# Tracing mutations in a nanobody designed against flavodoxin

The target is flavodoxin from a Lachnospiraceae bacterium.

Target sequence: MSKVAIIYYSQTGNTKAMAEGIAEGVRANGGEATLYIPQEVKPYMVRDCSAIALGCPAMRFEQLDDDIFEPAYEAIKPEFPGKKIALFGSYGWGGGEWMRTWEDEIQKEGIQLAAESVICCETPNSEVMEECRQLGRKLS

Starting nanobody (VHH), numbered sequentially along the chain: QVQLVESGGGLVQPRGSLRLSCAASGFTGVFKLMSWYRQAPGKEREMVSGIERDESGINYSDSVKGRFTISRDNAKNTVYLHMNSLKPEDTAVYYCNAYLRGLDPWGQGTQVTVSS

The two are predicted to dock like this:
Amino acid sequence: MSKVAIIYYSQTGNTKAMAEGIAEGVRANGGEATLYIPQEVKPYMVRDCSAIALGCPAMRFEQLDDDIFEPAYEAIKPEFPGKKIALFGSYGWGGGEWMRTWEDEIQKEGIQLAAESVICCETPNSEVMEECRQLGRKLS
Amino acid sequence: QVQLVESGGGLVQPRGSLRLSCAASGFTGVFKLMSWYRQAPGKEREMVSGIERDESGINYSDSVKGRFTISRDNAKNTVYLHMNSLKPEDTAVYYCNAYLRGLDPWGQGTQVTVSS
């Protein structure tokens, strides 16, 4: 049974909805999904996971949230080698710059993303939710 | 190898309209996001509008909202910008950008000039 950690930061609920869609996809494929908010997650909780999905919406200046999300992300990053890693998040404005920068940085650190990142302008519709479920299936 | 080519720019009078096109070549997939940017003389490039693969995610800058309409034709790998009620402030080089992981191509730009 694949164990998948889904770690997400969400202010408006859009990234949370995406995380729930990913969890649906993991479970539908026979895997075990556990959702974490950044404040809850510790490295040991994800050590036995085969995959980690990380979600953060686009913040001011096209950045990840540096207050809550980034400290948790940096703390768990040593657990990434050997696992399937995928990224997701919502945005309201911009050309996806936060995700492009995030993808570039993680790949420069030697981590290969296991799937295409899922991004969504504002509220995820049924097509975005299906993309999230498919991401979950790829991780499980 | 992936190339974006903009067309449809030109000189137009205030309150006029233009339709920009940007076609992708050297790529057989469908970009997750296609966007228009512009750069006026002496200013930084700014985003104008973006449209997601499924066309449900559309955004516009406040300066063009209500006047510009973005659309895409995935079968042709082409994004469009229909610009109405043009103002001298819209004078800029308009650039097309597309995004899919591992690909971030930019077009060379097309000039739009709105006479004052």

The structures and binding effects described here are all model predictions, not experimental findings.

## 1. L100S

L100, in the binder's CDR3 loop, only grazes target E116. The mutation replaces this hydrophobic side chain with a small, polar serine.

The variant scores above the starting design and becomes the running best. S100 forms a hydrogen bond with E116, while neighbouring binder R101 now rests against target A115 and E116 instead of E103. A hydroxyl is probably a better neighbour for the glutamate than leucine, which has nothing to offer a carboxylate.

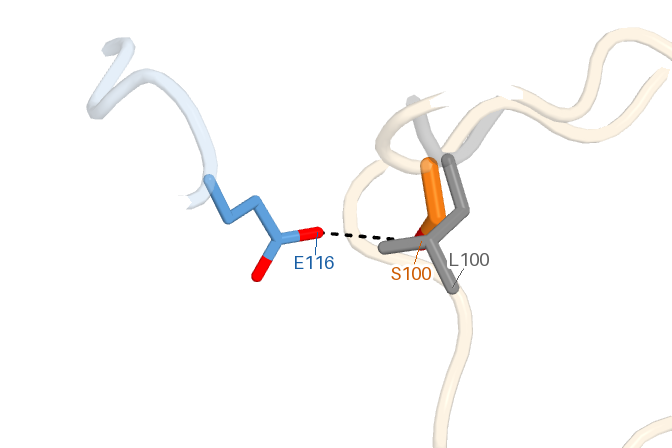
L100S beside target E116, with the old side chain in gray, the new one in orange and the target in blue. Dashes in these pictures mark polar contacts in a single prediction; the text goes by what most predictions agree on, which may be fewer bonds.

## 2. I58W

Binder I58, in CDR2, makes only marginal contact with target C121. Here it becomes a much larger tryptophan.

This ranks lower than the running best, so I58 stays. W58 is no more engaged with C121 than the isoleucine is. The extra bulk appears to buy nothing, although the contacts do not explain why it costs something.

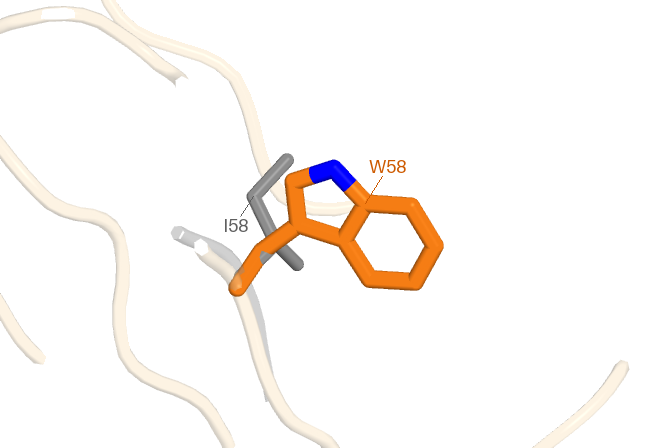
I58W, with no target residue near enough to be drawn.

## 3. N59Q

In CDR2, binder N59 lies against target W93 and forms a hydrogen bond with the backbone of target G94. Glutamine keeps the amide and lengthens the side chain by one carbon.

N59Q scores below the running best and is set aside. Q59 preserves those interactions and also reaches target C121, so no lost contact accounts for the drop. The longer, more flexible chain may pay a greater price to hold its amide in place.

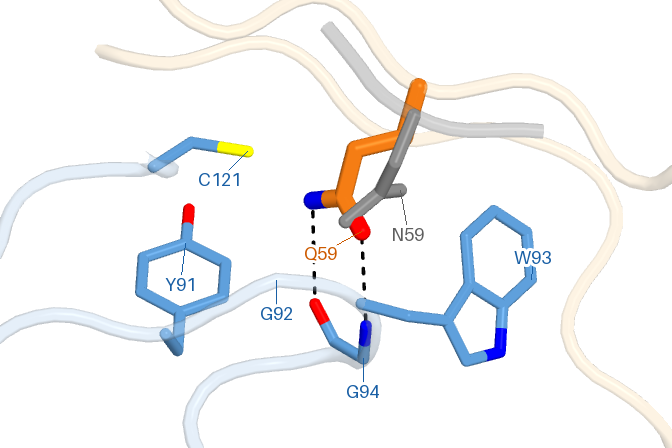
N59Q with target Y91, G92, W93, G94 and C121.

## 4. R53F

Binder R53, also in CDR2, forms a salt bridge with target E116. The mutation exchanges its positive charge for a nonpolar aromatic ring.

The variant ranks far lower, and R53 is kept. No reliable binding arrangement is predicted, so F53 cannot be assigned contacts. A reasonable inference is that this acidic part of the target needs a polar partner, and phenylalanine supplies neither a charge nor a hydrogen-bond donor.

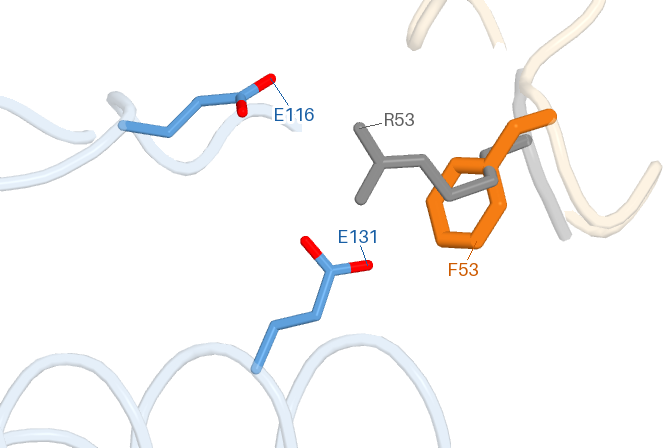
R53F with target E116 and E131.

## 5. E52V

The binder's CDR2 residue E52 nestles against target Y91, C120 and C121, with hydrogen bonds to Y91 and the backbone of C121. Valine is shorter, nonpolar and branched at the beta carbon, right next to the backbone.

E52V scores far below the running best and is dropped. The modelled complex is too uncertain to inspect. Valine cannot make the glutamate's hydrogen bonds, and its stubby shape may prevent it from compensating through packing.

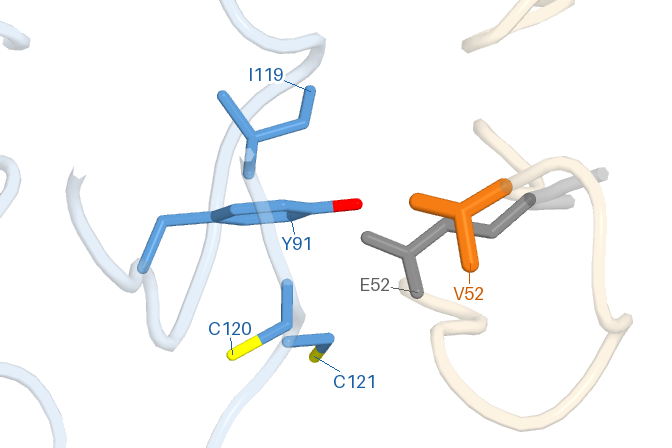
E52V with target Y91, I119, C120 and C121.

## 6. E52I

The same binder glutamate, with its contacts to target Y91, C120 and C121, now becomes isoleucine, one carbon larger than valine.

This variant also ranks far lower than the running best, leaving E52 in place. Again, the prediction does not settle on a trustworthy complex. Isoleucine shares valine's beta branch, which may sit poorly here or keep the side chain from filling the space the glutamate occupies.

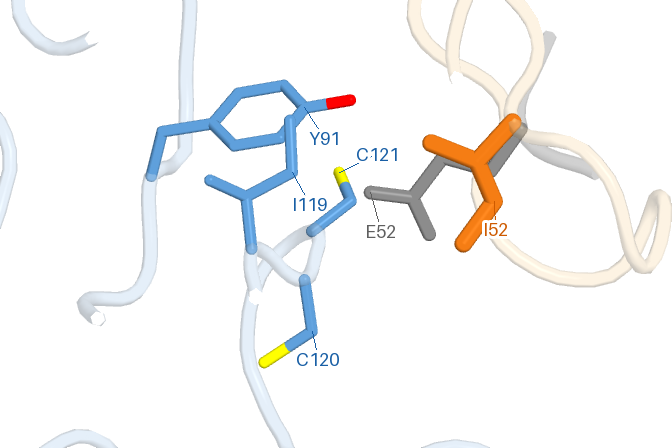
E52I with target Y91, I119, C120 and C121.

## 7. Y99F

Binder Y99, in CDR3, packs against target R100, E103 and I119 and forms a hydrogen bond with E103. Phenylalanine removes just the hydroxyl.

The result scores below the running best, so the tyrosine stays. F99 retains the packing and adds target M99, but the hydrogen bond to E103 is gone. Because the chemical change is so small, the comparison suggests that this bond is worth more than the extra nonpolar contact.

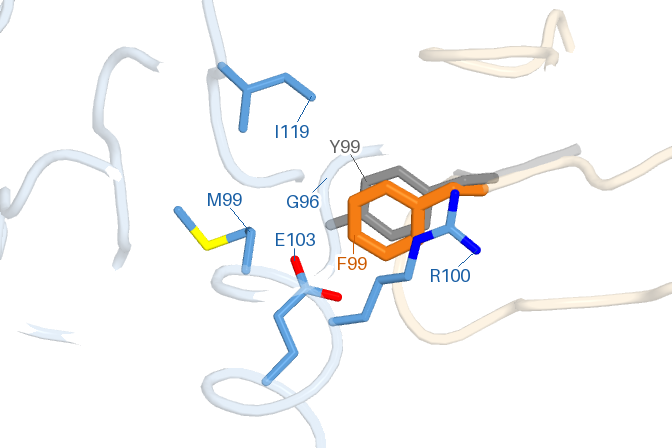
Y99F with target G96, M99, R100, E103 and I119.

## 8. R101T

In the running best, CDR3 residue R101 forms a hydrogen bond with the backbone of target L113 and lies along target A115 and E116. It is replaced by a short, uncharged threonine.

R101T ranks higher and joins L100S in the running best. T101 contacts target E103 and E116, forming hydrogen bonds with E103 and the backbone of target S117. Elsewhere, binder K32 loses its salt bridge with target E131. The new bonds seem to outweigh the losses, perhaps because threonine gives up less freedom of movement than arginine when held at an interface.

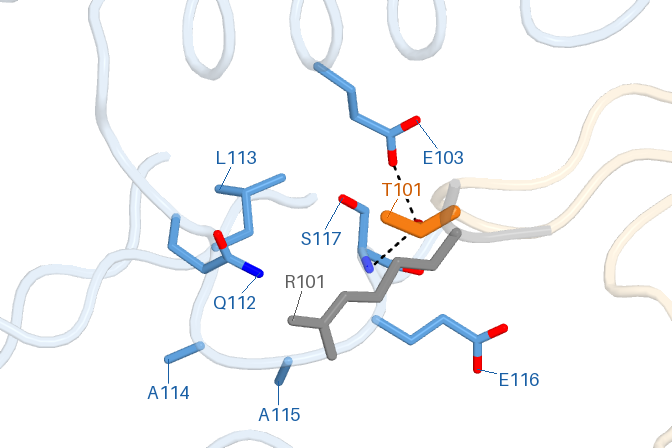
R101T with target E103 and the stretch from Q112 to S117.

## 9. S35K

Binder S35, in CDR1, sits at the edge of contact with target G95. Lysine puts a long, positively charged chain in its place.

The variant falls far below the running best and is not carried forward. With no dependable structure for the complex, the cause is uncertain. There may simply be too little room for lysine, and its charge could be unwelcome near target R100.

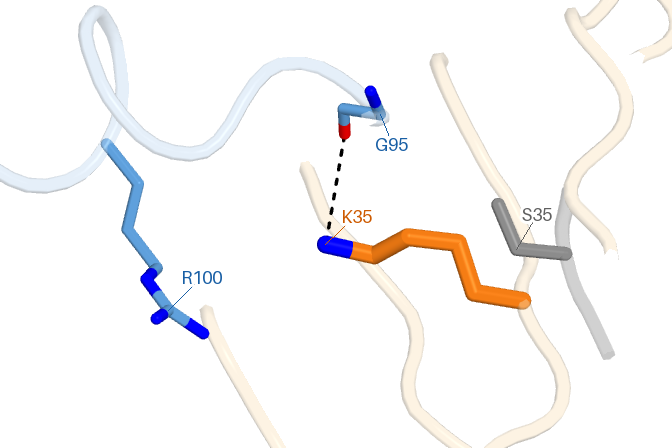
S35K with target G95 and R100.

## 10. E52L

Binder E52 still packs against target Y91, C120 and C121 and forms hydrogen bonds with Y91 and the C121 backbone. This time the replacement is leucine, an isomer of isoleucine.

E52L scores above the running best and is carried forward. L52 gives up the hydrogen bonds but keeps the packing and extends it to target I119. This largely hydrophobic patch apparently accepts a nonpolar partner of suitable shape. Like glutamate, leucine has no beta branch, and it avoids the cost of burying a charge. Shape could therefore explain the contrast with valine and isoleucine, although those variants also lack R101T.

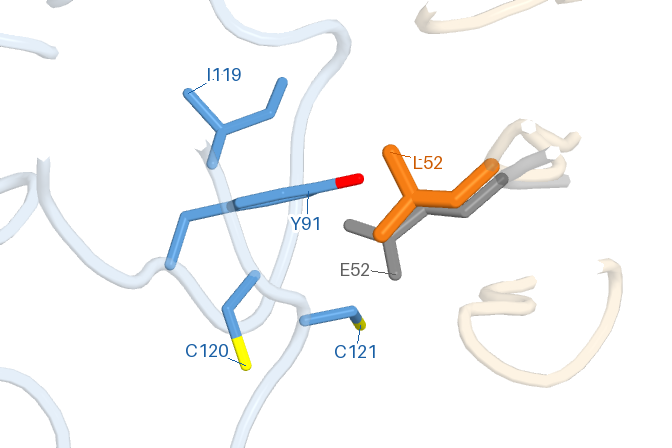
E52L with target Y91, I119, C120 and C121.

## 11. N97Q

Binder N97, in CDR3, forms a hydrogen bond with target R100. Glutamine offers the same amide on a longer arm.

The variant ranks lower, and N97 remains. Q97 still bonds to R100, so the contacts leave the difference unexplained. As at binder position 59, the shorter side chain may place the amide with less strain.

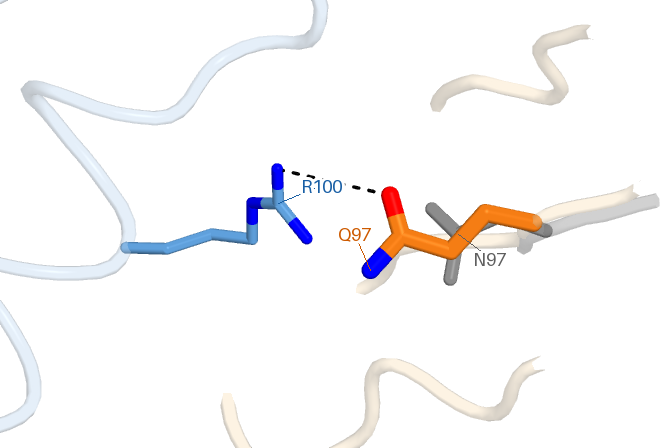
N97Q beside target R100.

## 12. S56Y

In CDR2, binder S56 forms a hydrogen bond with target N125. Tyrosine also carries a hydroxyl, but at the far end of an aromatic ring.

S56Y ranks higher, making this variant the running best. Y56 loses the hydrogen bond and only brushes N125. However, binder R53 gains a salt bridge with target E131, and binder D54 no longer has its negative charge close to that of target E127. The benefit is probably indirect, arising from a loop position that suits the neighbouring charges better.

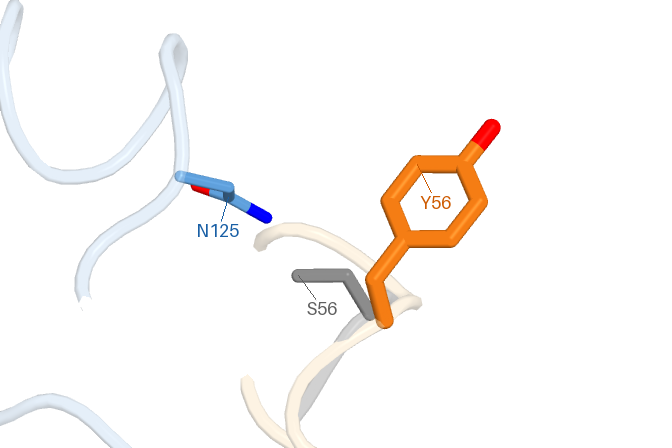
S56Y beside target N125.

## 13. R53W

Binder R53 now forms salt bridges with target E116 and E131. The mutation substitutes tryptophan, a neutral aromatic residue with a ring NH.

This scores below the running best, which keeps its arginine. W53 lies against target E127 and E131 and forms a hydrogen bond with E131. Binder K32 regains a salt bridge with E131 but loses its salt bridge with target E103 and its contacts with target S117 and I119. Binder D54 again approaches the like charge of E127. Tryptophan's donor group may help it fare better than phenylalanine does in an earlier background, but neither ring seems to replace the positive charge.

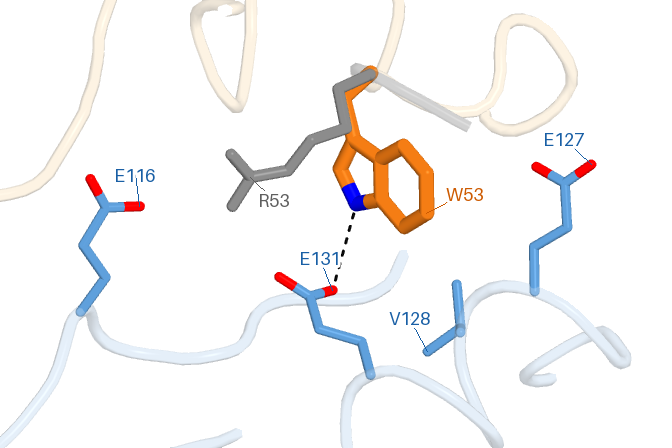
R53W with target E116, E127, V128 and E131.

## 14. A98W

Binder A98, in CDR3, has only a glancing contact with target R100. Its methyl group gives way to the bulky side chain of tryptophan.

A98W ranks far lower and is discarded. W98 finds no consistent partner on the target. Binder D104 gains packing and a salt bridge with target R100, but the salt bridges from binder K32 to target E103 and binder R53 to target E131 disappear. Binder N59 loses a hydrogen bond to the backbone of target G92, and binder D54 nears the charge of target E127. Such scattered changes suggest that accommodating the ring shifts the whole interface.

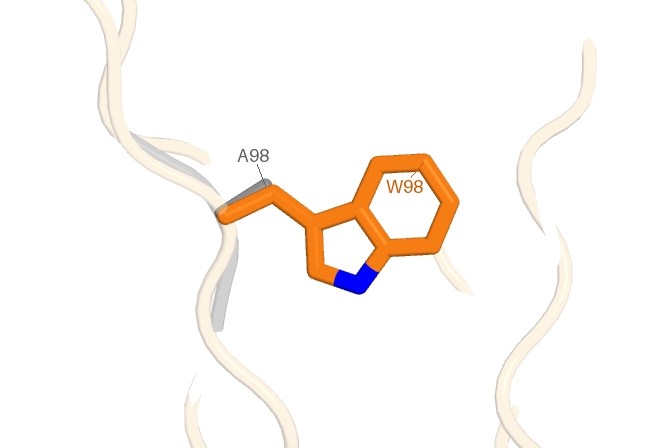
A98W, with no target residue close enough to appear.

## 15. K32S

Binder K32, in CDR1, forms a salt bridge with target E103, packs against target E116 and I119, and donates a hydrogen bond to the backbone of target S117. Serine is much shorter and carries no charge.

The variant scores far below the running best, so K32 is retained. The prediction cannot place this binder with confidence. Serine probably lacks both the reach and the charge to tie these target residues together as lysine does.

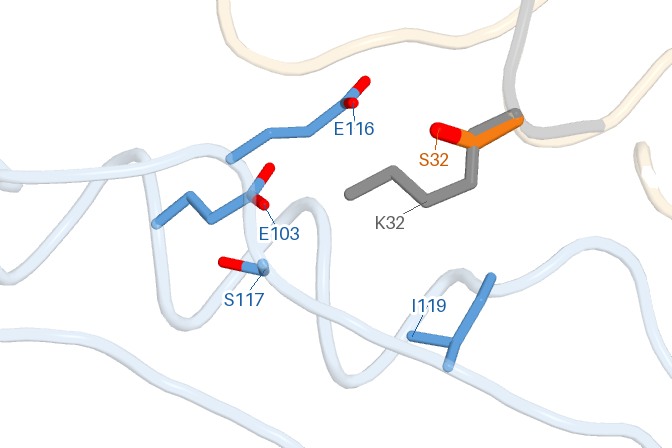
K32S, laid onto the earlier design's pose, with target E103, E116, S117 and I119.

## 16. G102K

Binder G102, in CDR3, scarcely contacts target E103. Lysine adds a long, positive side chain where there is none.

G102K ranks lower, leaving the running best unchanged. K102 rests against target Q107 and makes no salt bridge with E103. The contacts give no clear cause for the drop, though the loop may depend on glycine's backbone flexibility.

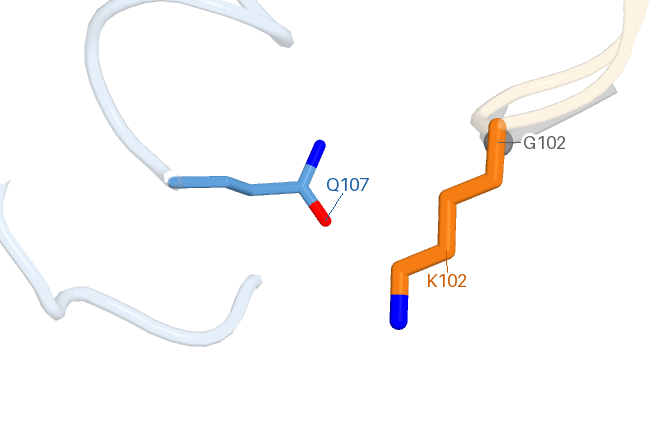
G102K beside target Q107.

## The overall best and what this target wants

The overall best is L100S+R101T+E52L+S56Y. It ranks far higher than the starting design, and its interface is predicted with confidence.

Final sequence: QVQLVESGGGLVQPRGSLRLSCAASGFTGVFKLMSWYRQAPGKEREMVSGILRDEYGINYSDSVKGRFTISRDNAKNTVYLHMNSLKPEDTAVYYCNAYSTGLDPWGQGTQVTVSS

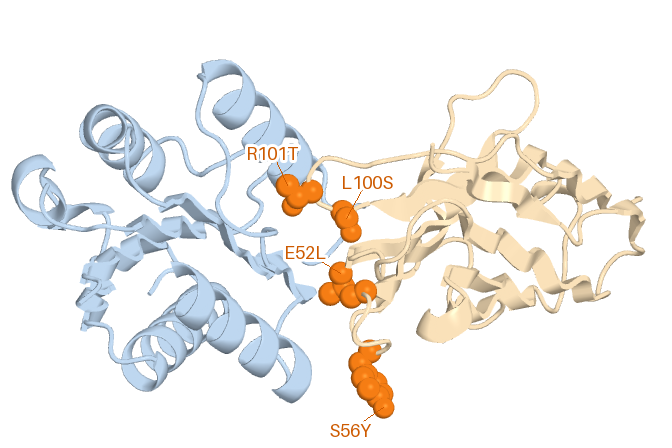
The whole final complex, with the target in pale blue, the binder in pale orange and the side chains that differ from the start as orange spheres.

The predictions favor long, positive side chains at binder positions 32 and 53, facing target E103, E116 and E131. In CDR3 they favor hydroxyl groups for the same acidic surface, with binder Y99 and T101 bonding to target E103 and binder S100 to target E116. At binder position 52, leucine is the preferred partner among those tried for target Y91, I119, C120 and C121.

Asparagine is favored over glutamine at binder position 59, beside the target loop around W93, and at position 97, opposite target R100. Binder L33, M47 and S61 also lie against that loop, though no variant tests them. Tyrosine is favored at binder position 56, apparently for its effect on its neighbours.

The predictions argue against beta-branched valine or isoleucine at binder position 52, aromatic rings in place of R53, shortening K32 to serine, and large side chains at the small binder residues S35, A98 and G102 or tryptophan at I58. Across this interface, they favor matched charge, shape and reach over added bulk.